Substitutions in a nanobody against the flagellar chaperone FliS

The surface this nanobody covered was a helical face of FliS, a flagellar secretion chaperone from Paenibacillus. It included a pair of neighbouring glutamates, an asparagine, some lysine and arginine side chains, and several hydrophobic patches. All structures and outcomes here were computed, so they are plausible predictions that no experiment has checked.

Target sequence: MEQRAQNHYMTTQVQTASPGELTLMLYNGCIKFVKLAKSSIEQAKPDDKHQHIVRAQNIIEELQVTLNMEYDISKNLFSLYDYMLHLLNQSDMRKDVEPLIECLGLLTGLRDTWGEAVKEVKLNNKVSI

Starting nanobody: QVQLVESGGGSVQAGGSLRLSCAASGSLSDFRRMGWYRQAPGKQRELVAAIKSDGKTGYADFVKGRFTISRDNAKNTVYLQMNSLKPEDTAVYYCKAVAKYTSDDIYFDSYWGQGTQVTVSS

Co-folded model of the target and the binder:
């Protein structure tokens, strides 16, 4: 996914205010639950691990369903979310932290890109006034 | 406790149609979204279609206009109309409901139905 195209998509979402802020909160929430799932595997707590993974999956699915599929980048993002859901399933089934580490890297990259788009919109609003 | 009951599955020839139903034990307005997922043997469960509480819908790319998700709030039921069925649509289809979250924590609890078998013969 090209950085400039990803930044444009994120900027558009932020310009619709409440949905853009919700998206950032969803990324942060998902990151929290992936980290908790990783910790649960390390502590051999399989019931906690499963619950954290399910909550992370439910957040990724919310992001996926909310995509405006009129944009080409949204089709790419939809597929990326499918891959992340696959990683979470693998970790849940195998009690393996490696898929969670990869998923966390993807989530962190998406969250940081979205955060920069939010910051860029706020800066532009201050300059125009 | 939320209960989801799927019905309408069965066997059909390629090109045929089926309509799946998912009746919820509570009001659909209590959910953030509801959707249909499927799992073929040896494959992972995947999203087919979802409908949000505001009526907006989302579809997986493989649907390509063949399936339509809808709801009837009076009957607390979500439907999946499946047309132009292909052998690769053969799977167990599951209804999923996702609860609304609070502003204090961003997470969604979810509930699954038992699944209904769809078999498409070539």
């Amino acid at each position: 996914m090209e950085q400039r195209a990803q930044n444009h998509y994120m900027t558009t979402q932020v310009q619709t205010a409440s949905p853009g802020e919700l998206t950032l909160m969803l990324y942060n929430g998902c990151i929290k639950f992936v980290k908790l799932a990783k910790s649960s595997i390390e502590q051999a707590k399989p019931d906690d691990k499963h619950q954290h993974i399910v909550r992370a999956q439910n957040i990724i699915e919310e992001l996926q369903v909310t995509l405006n599929m009129e944009y080409d980048i949204s089709k790419n993002l939809f597929s990326l979310y499918d891959y992340m859901l696959h990683l979470l399933n693998q970790s849940d089934m195998r009690k393996d932290v490696e898929p969670l580490i990869e998923c966390l890297g993807l989530l962190t990259g998406l969250r940081d890109t979205w955060g920069e788009a939010v910051k860029e919109v706020k800066l532009n609003n201050k300059v125009s006034i | 406790q939320v209960q989801l009951v799927e019905s309408g599955g069965g066997s059909v020839q390629a090109g045929g149609s089926l309509r799946l139903s998912c009746a919820a034990s509570g009001s659909l307005s209590d959910f953030r979204r509801m959707g249909w997922y499927r799992q073929a043997p040896g494959k992972q469960r995947e999203l087919v279609a979802a409908i949000k509480s505001d009526g907006k819908t989302g579809y997986a790319d493989f649907v390509k206009g063949r399936f339509t998700i809808s709801r009837d709030n009076a009957k607390n039921t979500v439907y999946l109309q499946m047309n132009s069925l292909k052998p690769e649509d053969t799977a167990v289809y599951y209804c999923k409901a996702v609860a609304k979250y609070t502003s204090d924590d961003i997470y969604f609890d979810s509930y699954w139905g038992q699944g209904t078998q769809v078999t498409v013969s070539s």

Numbering runs sequentially along each chain and follows no antibody scheme. Residues belong to the nanobody unless marked as the target's.

The first design had isoleucine in place of Leu28 and serine in place of Arg32, both in CDR1, and proline in place of Asp109 in CDR3. Leu28 had no lasting target contact, while Arg32 formed a salt bridge with target Glu62 and Asp109 formed one with target Arg55. The variant's affinity was estimated to be lower than that of the starting nanobody, which was kept. None of the new residues held on to the target, Tyr107 left target Phe33, and Lys64 came near the like charge of target Lys75. Losing the salt bridges was the likely cost.

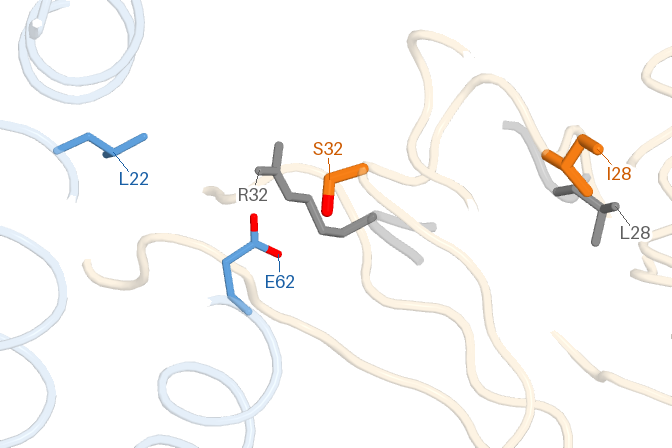
Serine in place of Arg32 and isoleucine in place of Leu28, with old side chains gray, new ones orange, and target Leu22 and Glu62 blue. In every panel, a dashed line is a polar contact in that particular model; the discussion ignores those that don't recur across predictions.

The next design had isoleucine in place of Leu28 again, alanine in place of Gly58 in CDR2, and valine in place of Tyr107 in CDR3. Of the old residues, only Tyr107 had steady contacts, resting against target Phe33 and Arg55. The resulting nanobody was predicted to be a tighter binder than the starting one, and all three substitutions were carried forward. Ala58 reached target Val65, and Val107 kept the tyrosine's partners. An added methyl against a hydrophobic patch could have helped, as could a more compact fit at position 107, but their effects were not separated.

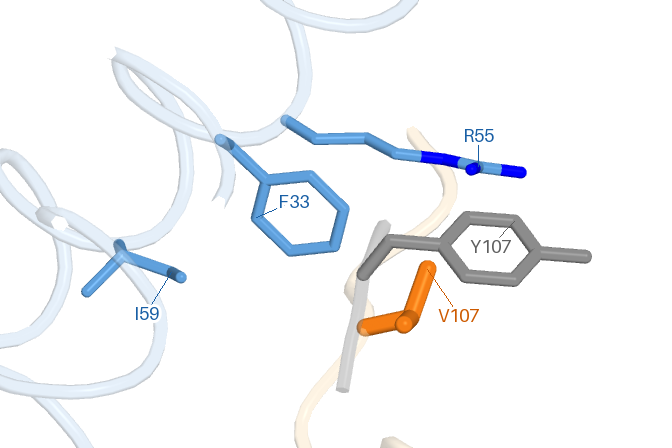
Valine in place of Tyr107, with target Phe33, Arg55 and Ile59.

Then came tyrosine in place of Arg32 and, in CDR3, phenylalanine in place of Tyr101. The arginine had paired with target Glu62, and Tyr101 had leaned on target Val14. Together these substitutions helped predicted binding, making this the best design so far. Tyr32 lay against target Glu62 and hydrogen-bonded to it, Phe101 had no stable contact, and Arg33 regained a contact with target Val65 seen in the starting design. Position 32 apparently did not need a charge: tyrosine could reach the glutamate with its hydroxyl, where the short serine had not.

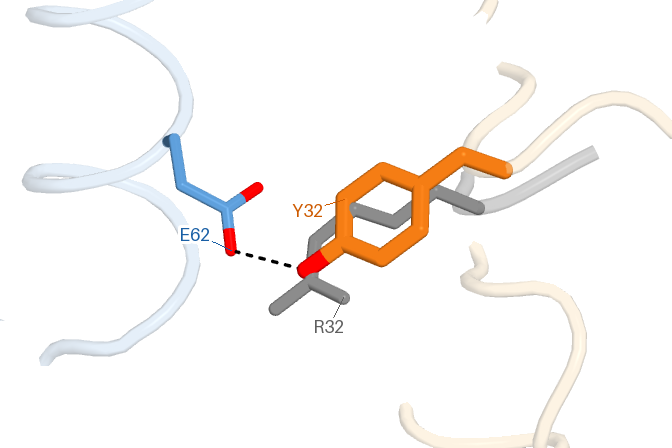
Tyrosine in place of Arg32, with target Glu62.

Another design put asparagine in place of both Asp105 and Val107 in CDR3. The aspartate had formed a salt bridge with target Lys32, and the valine had sat against target Phe33 and Arg55. Estimated affinity fell below that of the best design so far. Asn105 rested on target Val14, without the salt bridge, and Asn107 only grazed target Phe33. A neutral amide was probably a poor replacement for either a charge or a hydrophobic side chain.

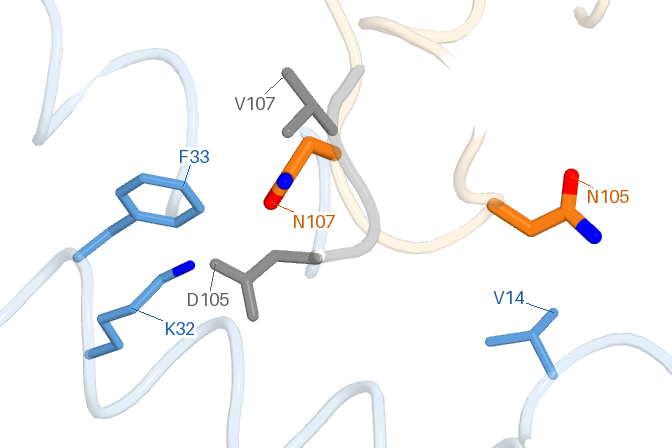
Asparagine in place of Asp105 and Val107, with the old binder laid onto the new pose and target Val14, Lys32 and Phe33 drawn.

Serine in place of Lys52 in CDR2 was combined with tyrosine in place of Ile106 and glycine in place of Asp109 in CDR3. Lys52 had paired with target Glu62, Ile106 had packed against target Met25 and Leu26, and Asp109 had paired with target Arg55. The result was modelled as a far looser binder than the best design so far. It could not be placed reliably on the target, so there were no new contacts to interpret. Lost charge pairing and a bulky ring at position 106 were possible causes.

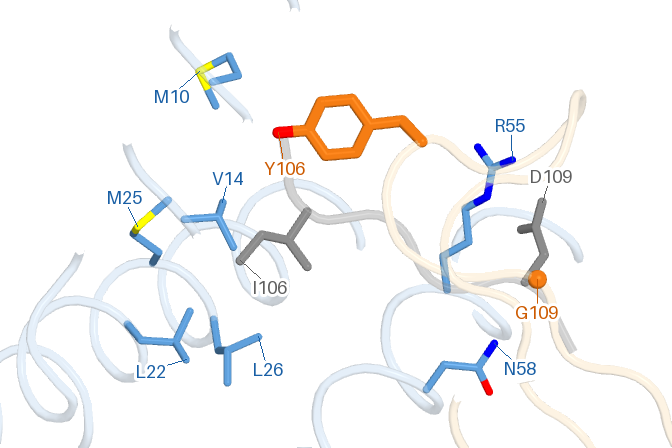
Tyrosine in place of Ile106 and glycine in place of Asp109, laid onto the earlier design's pose, with target residues including Met25, Leu26, Arg55 and Asn58.

The same positions then received phenylalanine in place of Lys52, leucine in place of Ile106 and asparagine in place of Asp109. Their old contacts were again the salt bridges to target Glu62 and Arg55 and the packing against target Met25 and Leu26. This combination hurt predicted binding. Phe52 lay against target Val65 and Thr66, and Leu106 kept the isoleucine's partners, but Asn109 made no lasting contact. Arg33 also lost its salt bridge to target Glu61 and its packing against target Glu62. The ring's contacts seemingly did not repay the lost charge pairs.

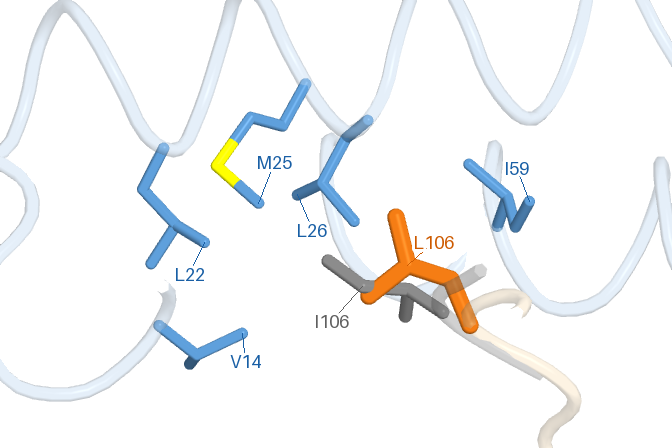
Leucine in place of Ile106, with target Val14, Leu22, Met25, Leu26 and Ile59.

A design confined to CDR3 had threonine in place of Ala99, glycine in place of Ser103 and methionine in place of Phe108. Only Phe108 had engaged the target, touching its Leu26, Asn58, Ile59 and Glu62 and making a backbone hydrogen bond to that asparagine. Affinity was estimated to be higher than that of the best design so far, and all three substitutions were kept. Met108 retained those contacts except target Leu26, while Thr99 and Gly103 had no steady partners. The contacts did not explain the gain, though a more adaptable side chain or altered loop flexibility might have contributed.

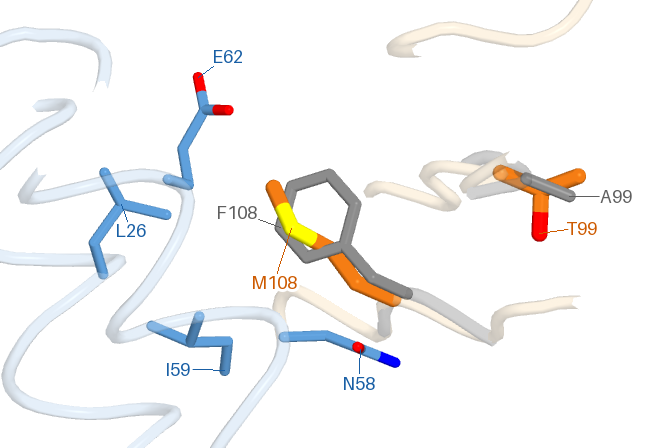
Methionine in place of Phe108 and threonine in place of Ala99, with target Leu26, Asn58, Ile59 and Glu62.

Next were leucine in place of Ala58 and glycine in place of both Val107 and Ser110. Ala58 had touched target Val65, Val107 had touched target Phe33 and Arg55, and Ser110, also in CDR3, had hydrogen-bonded to target Asn58. This nanobody was predicted to bind far more loosely than the best design so far. Leu58 reached target Val65 and Met69, but the glycines hardly met the target. Packing was also lost between Arg33 and target Glu62, Asp105 and target Lys32, and Met108 and target Ile59. Removing the side chains probably both emptied part of the interface and slackened CDR3.

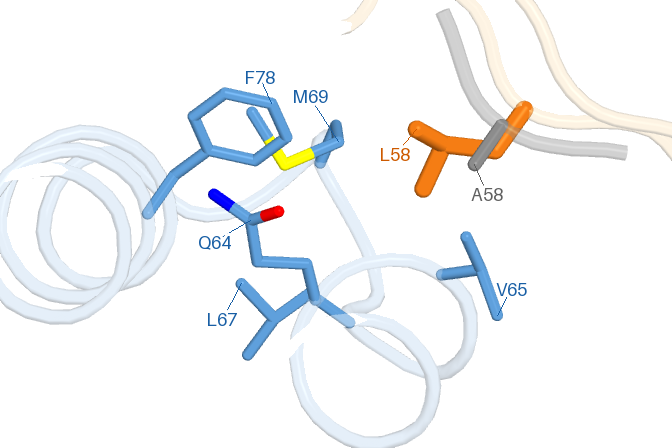
Leucine in place of Ala58, with target Gln64, Val65, Leu67, Met69 and Phe78.

Asparagine in place of Asp105 and threonine in place of Asp109 neutralised the partners of target Lys32 and Arg55, respectively. The pair was computed to hurt binding. Asn105 only brushed target Lys32, Thr109 only brushed target Asn58, and Arg33 lost its hydrogen bond to the backbone of target Asn58. Both replacements were polar and of similar size to aspartate, which suggested that charge mattered at one or both positions.

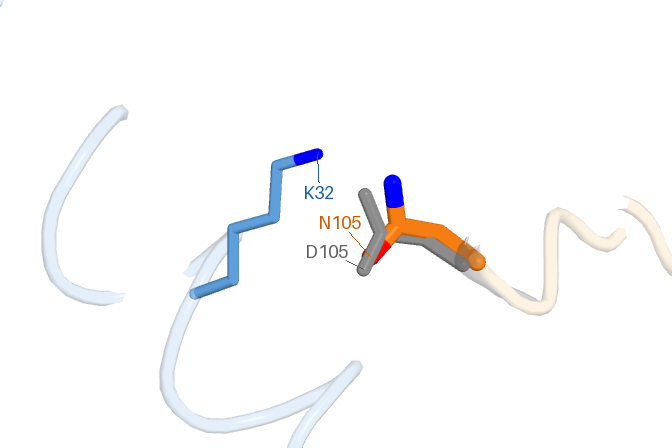
Asparagine in place of Asp105, with target Lys32.

The following design had glutamate in place of Arg33 in CDR1 and arginine in place of Thr102 in CDR3. Arg33 had formed salt bridges with target Glu61 and Glu62, touched target Val65 and hydrogen-bonded to the backbone of target Asn58. Thr102 had just grazed target Met25. Estimated affinity was far lower than that of the best design so far. Arg102 packed against target Met25, and Glu33 and framework Leu47 against target Val65, but Glu33 sat close to the negative charge of target Glu62. Framework Tyr37 and Gln44 lost their hydrogen bonds to target Glu61 and His86, respectively. Turning attraction into repulsion was the likeliest cause.

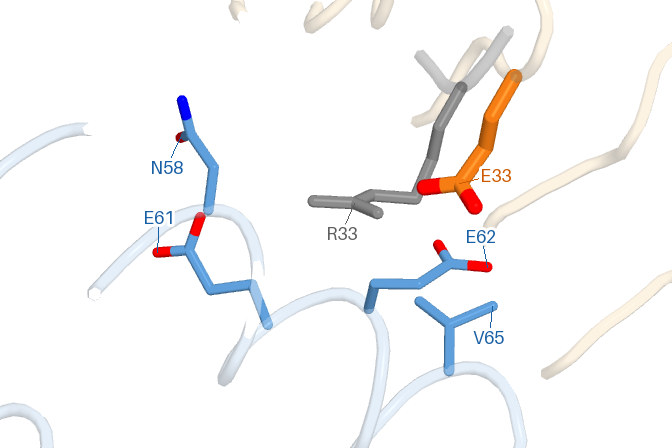
Glutamate in place of Arg33, with target Asn58, Glu61, Glu62 and Val65.

Asparagine in place of Asp105 was also tried with leucine in place of Ile106. The aspartate had paired with target Lys32, and the isoleucine had covered target Met25 and Leu26. The result was modelled as a looser binder than the best design so far. Asn105 skimmed target Lys32 and Phe33, and Leu106 kept only target Met25. Ala60 picked up target Phe78, but Val107 came away from target Phe33 and Met108 from target Glu62. The missing salt bridge, the changed branching or both may have shifted the loop.

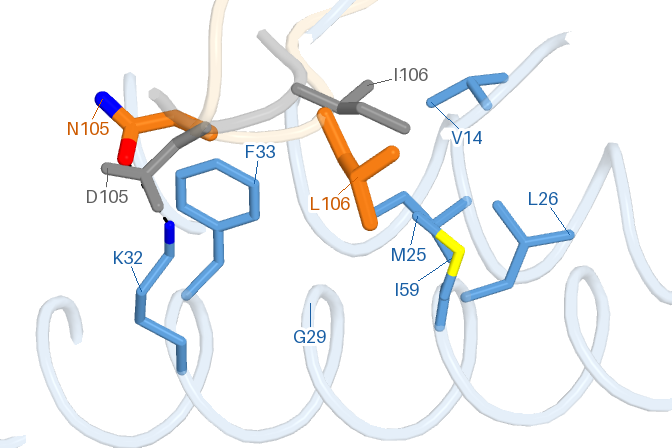
Leucine in place of Ile106 and asparagine in place of Asp105, with target residues including Met25, Leu26, Lys32 and Phe33.

Then came glycine in place of Arg33, proline in place of Lys52 and leucine in place of Ile106. Both basic residues had contacted target Glu62 and Val65, Arg33 had also held target Glu61 and Asn58, and Ile106 had rested on target Met25 and Leu26. These substitutions hurt predicted binding badly, and no trustworthy arrangement of the complex emerged. Stripping positive charge from opposite the glutamates was a plausible reason, though glycine and proline can also disturb a backbone.

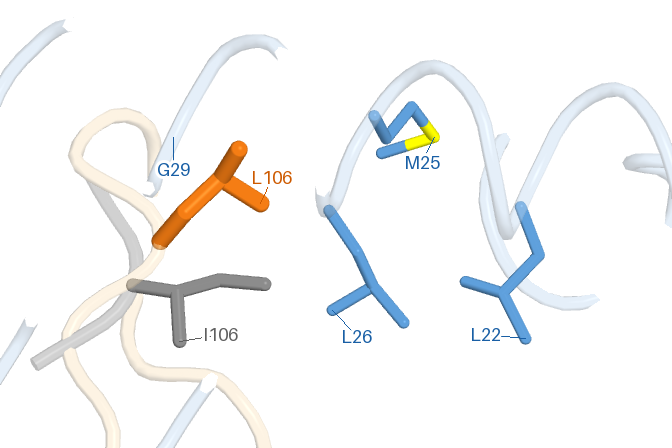
Leucine in place of Ile106, with target Leu22, Met25, Leu26 and Gly29.

Another design had leucine in place of Met108 and asparagine in place of Ser110. Both old residues had hydrogen-bonded to target Asn58, Met108 through its backbone while packing against target Asn58, Ile59 and Glu62. The variant's affinity was estimated to be lower than that of the best design so far. The new residues kept all these contacts, and Asn110 added packing against target Asn58, so their own contacts did not explain the drop. However, Arg33 lost its salt bridge to target Glu61 and its packing against both glutamates, suggesting an indirect cost.

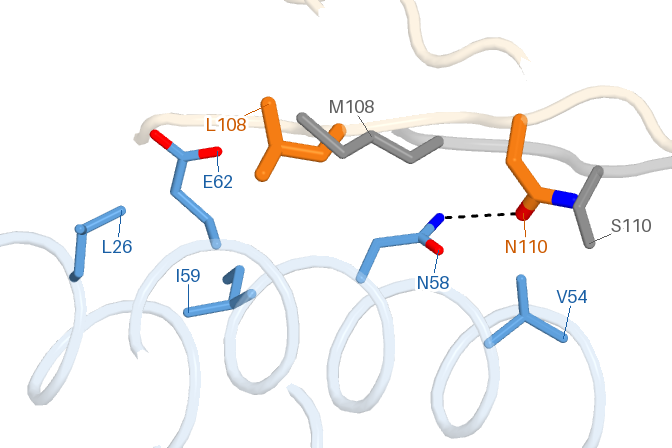
Leucine in place of Met108 and asparagine in place of Ser110, with target Leu26, Val54, Asn58, Ile59 and Glu62.

Isoleucine in place of Ala50 in CDR2 came with serine in place of Asp105 and asparagine in place of Asp109. Ala50 had scarcely reached target Val65, and the aspartates had paired with target Lys32 and Arg55. This nanobody was expected to be a looser binder than the best design so far. Ile50 packed against target Val65, while Ser105 and Asn109 hydrogen-bonded to the aspartates' former partners. Packing was lost between Arg33 and target Val65, Gln44 and target His86, and Leu47 and target Phe78. Neutral hydrogen bonds were probably worth less than the salt bridges, and the isoleucine may have crowded its neighbours.

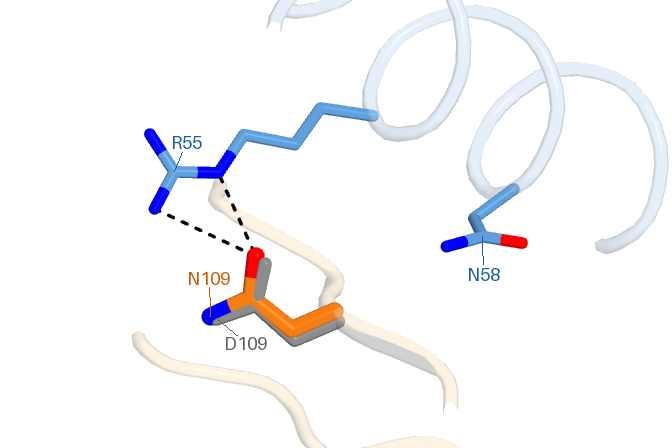
Asparagine in place of Asp109, with target Arg55 and Asn58.

Isoleucine in place of Tyr59 in CDR2 was combined with tyrosine in place of Val107 and serine in place of Asp109. Tyr59 had no steady partner, Val107 had touched target Phe33 and Arg55, and Asp109 had paired with that arginine. The combination greatly hurt modelled binding. Neither the new isoleucine nor Ser109 held on to the target, Tyr107 only grazed target Phe33, and Met108 lost target Ile59. Tyrosine had packed at position 107 in the starting design, but it also left target Phe33 when proline replaced Asp109, so its fit may have depended on that salt bridge.

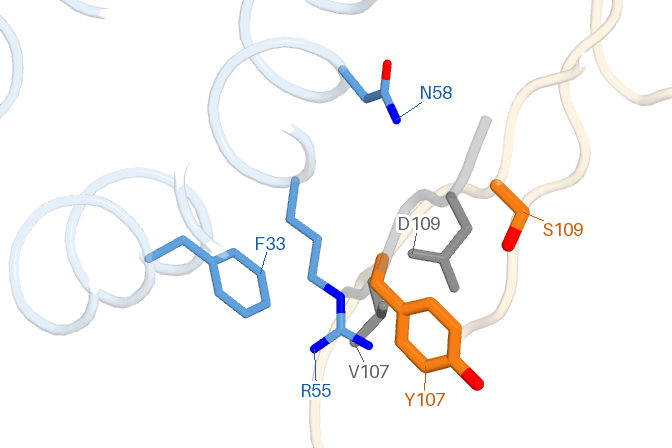
Tyrosine in place of Val107 and serine in place of Asp109, with target Phe33, Arg55 and Asn58.

The best design overall differed from the start in carrying Ile28, Tyr32, Ala58, Thr99, Phe101, Gly103, Val107 and Met108. It was predicted to bind far better than the starting nanobody, and its interface was modelled with confidence.

Final nanobody: QVQLVESGGGSVQAGGSLRLSCAASGSISDFYRMGWYRQAPGKQRELVAAIKSDGKTAYADFVKGRFTISRDNAKNTVYLQMNSLKPEDTAVYYCKAVTKFTGDDIVMDSYWGQGTQVTVSS

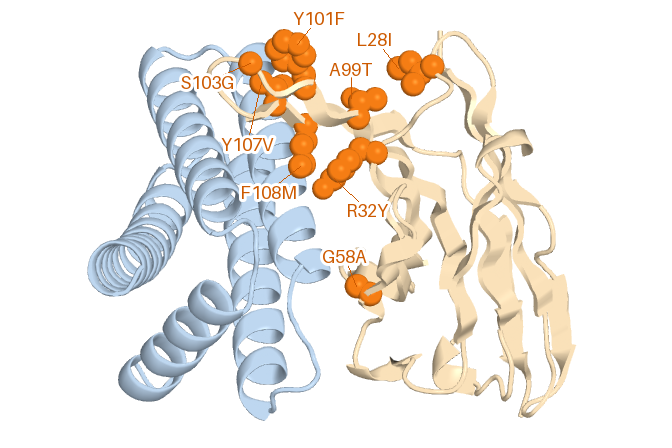
The whole final complex, with the target pale blue, the nanobody pale orange and the side chains that differ from the start as orange spheres.

Because substitutions always came in groups, the preference at any single position remained an inference. The predictions favored matching the target's charges, with Arg33 facing target Glu61 and Glu62, supported by Lys52, Lys96 and a hydrogen-bonding tyrosine at position 32. They likewise favored aspartates at positions 105 and 109, opposite target Lys32 and Arg55. Framework Tyr37, Gln44 and Leu47 extended the interface but, like Lys96, were never varied.

Around those charges, the predictions favored moderately sized side chains: alanine at position 58 against target Val65, isoleucine at 106 against target Met25 and Leu26, valine at 107 against target Phe33, methionine at 108 against target Ile59, and serine at 110 hydrogen-bonded to target Asn58. They disfavored designs that removed or reversed the charge of Arg33, replaced Lys52, neutralised either aspartate, or put glycine where a side chain had met the target.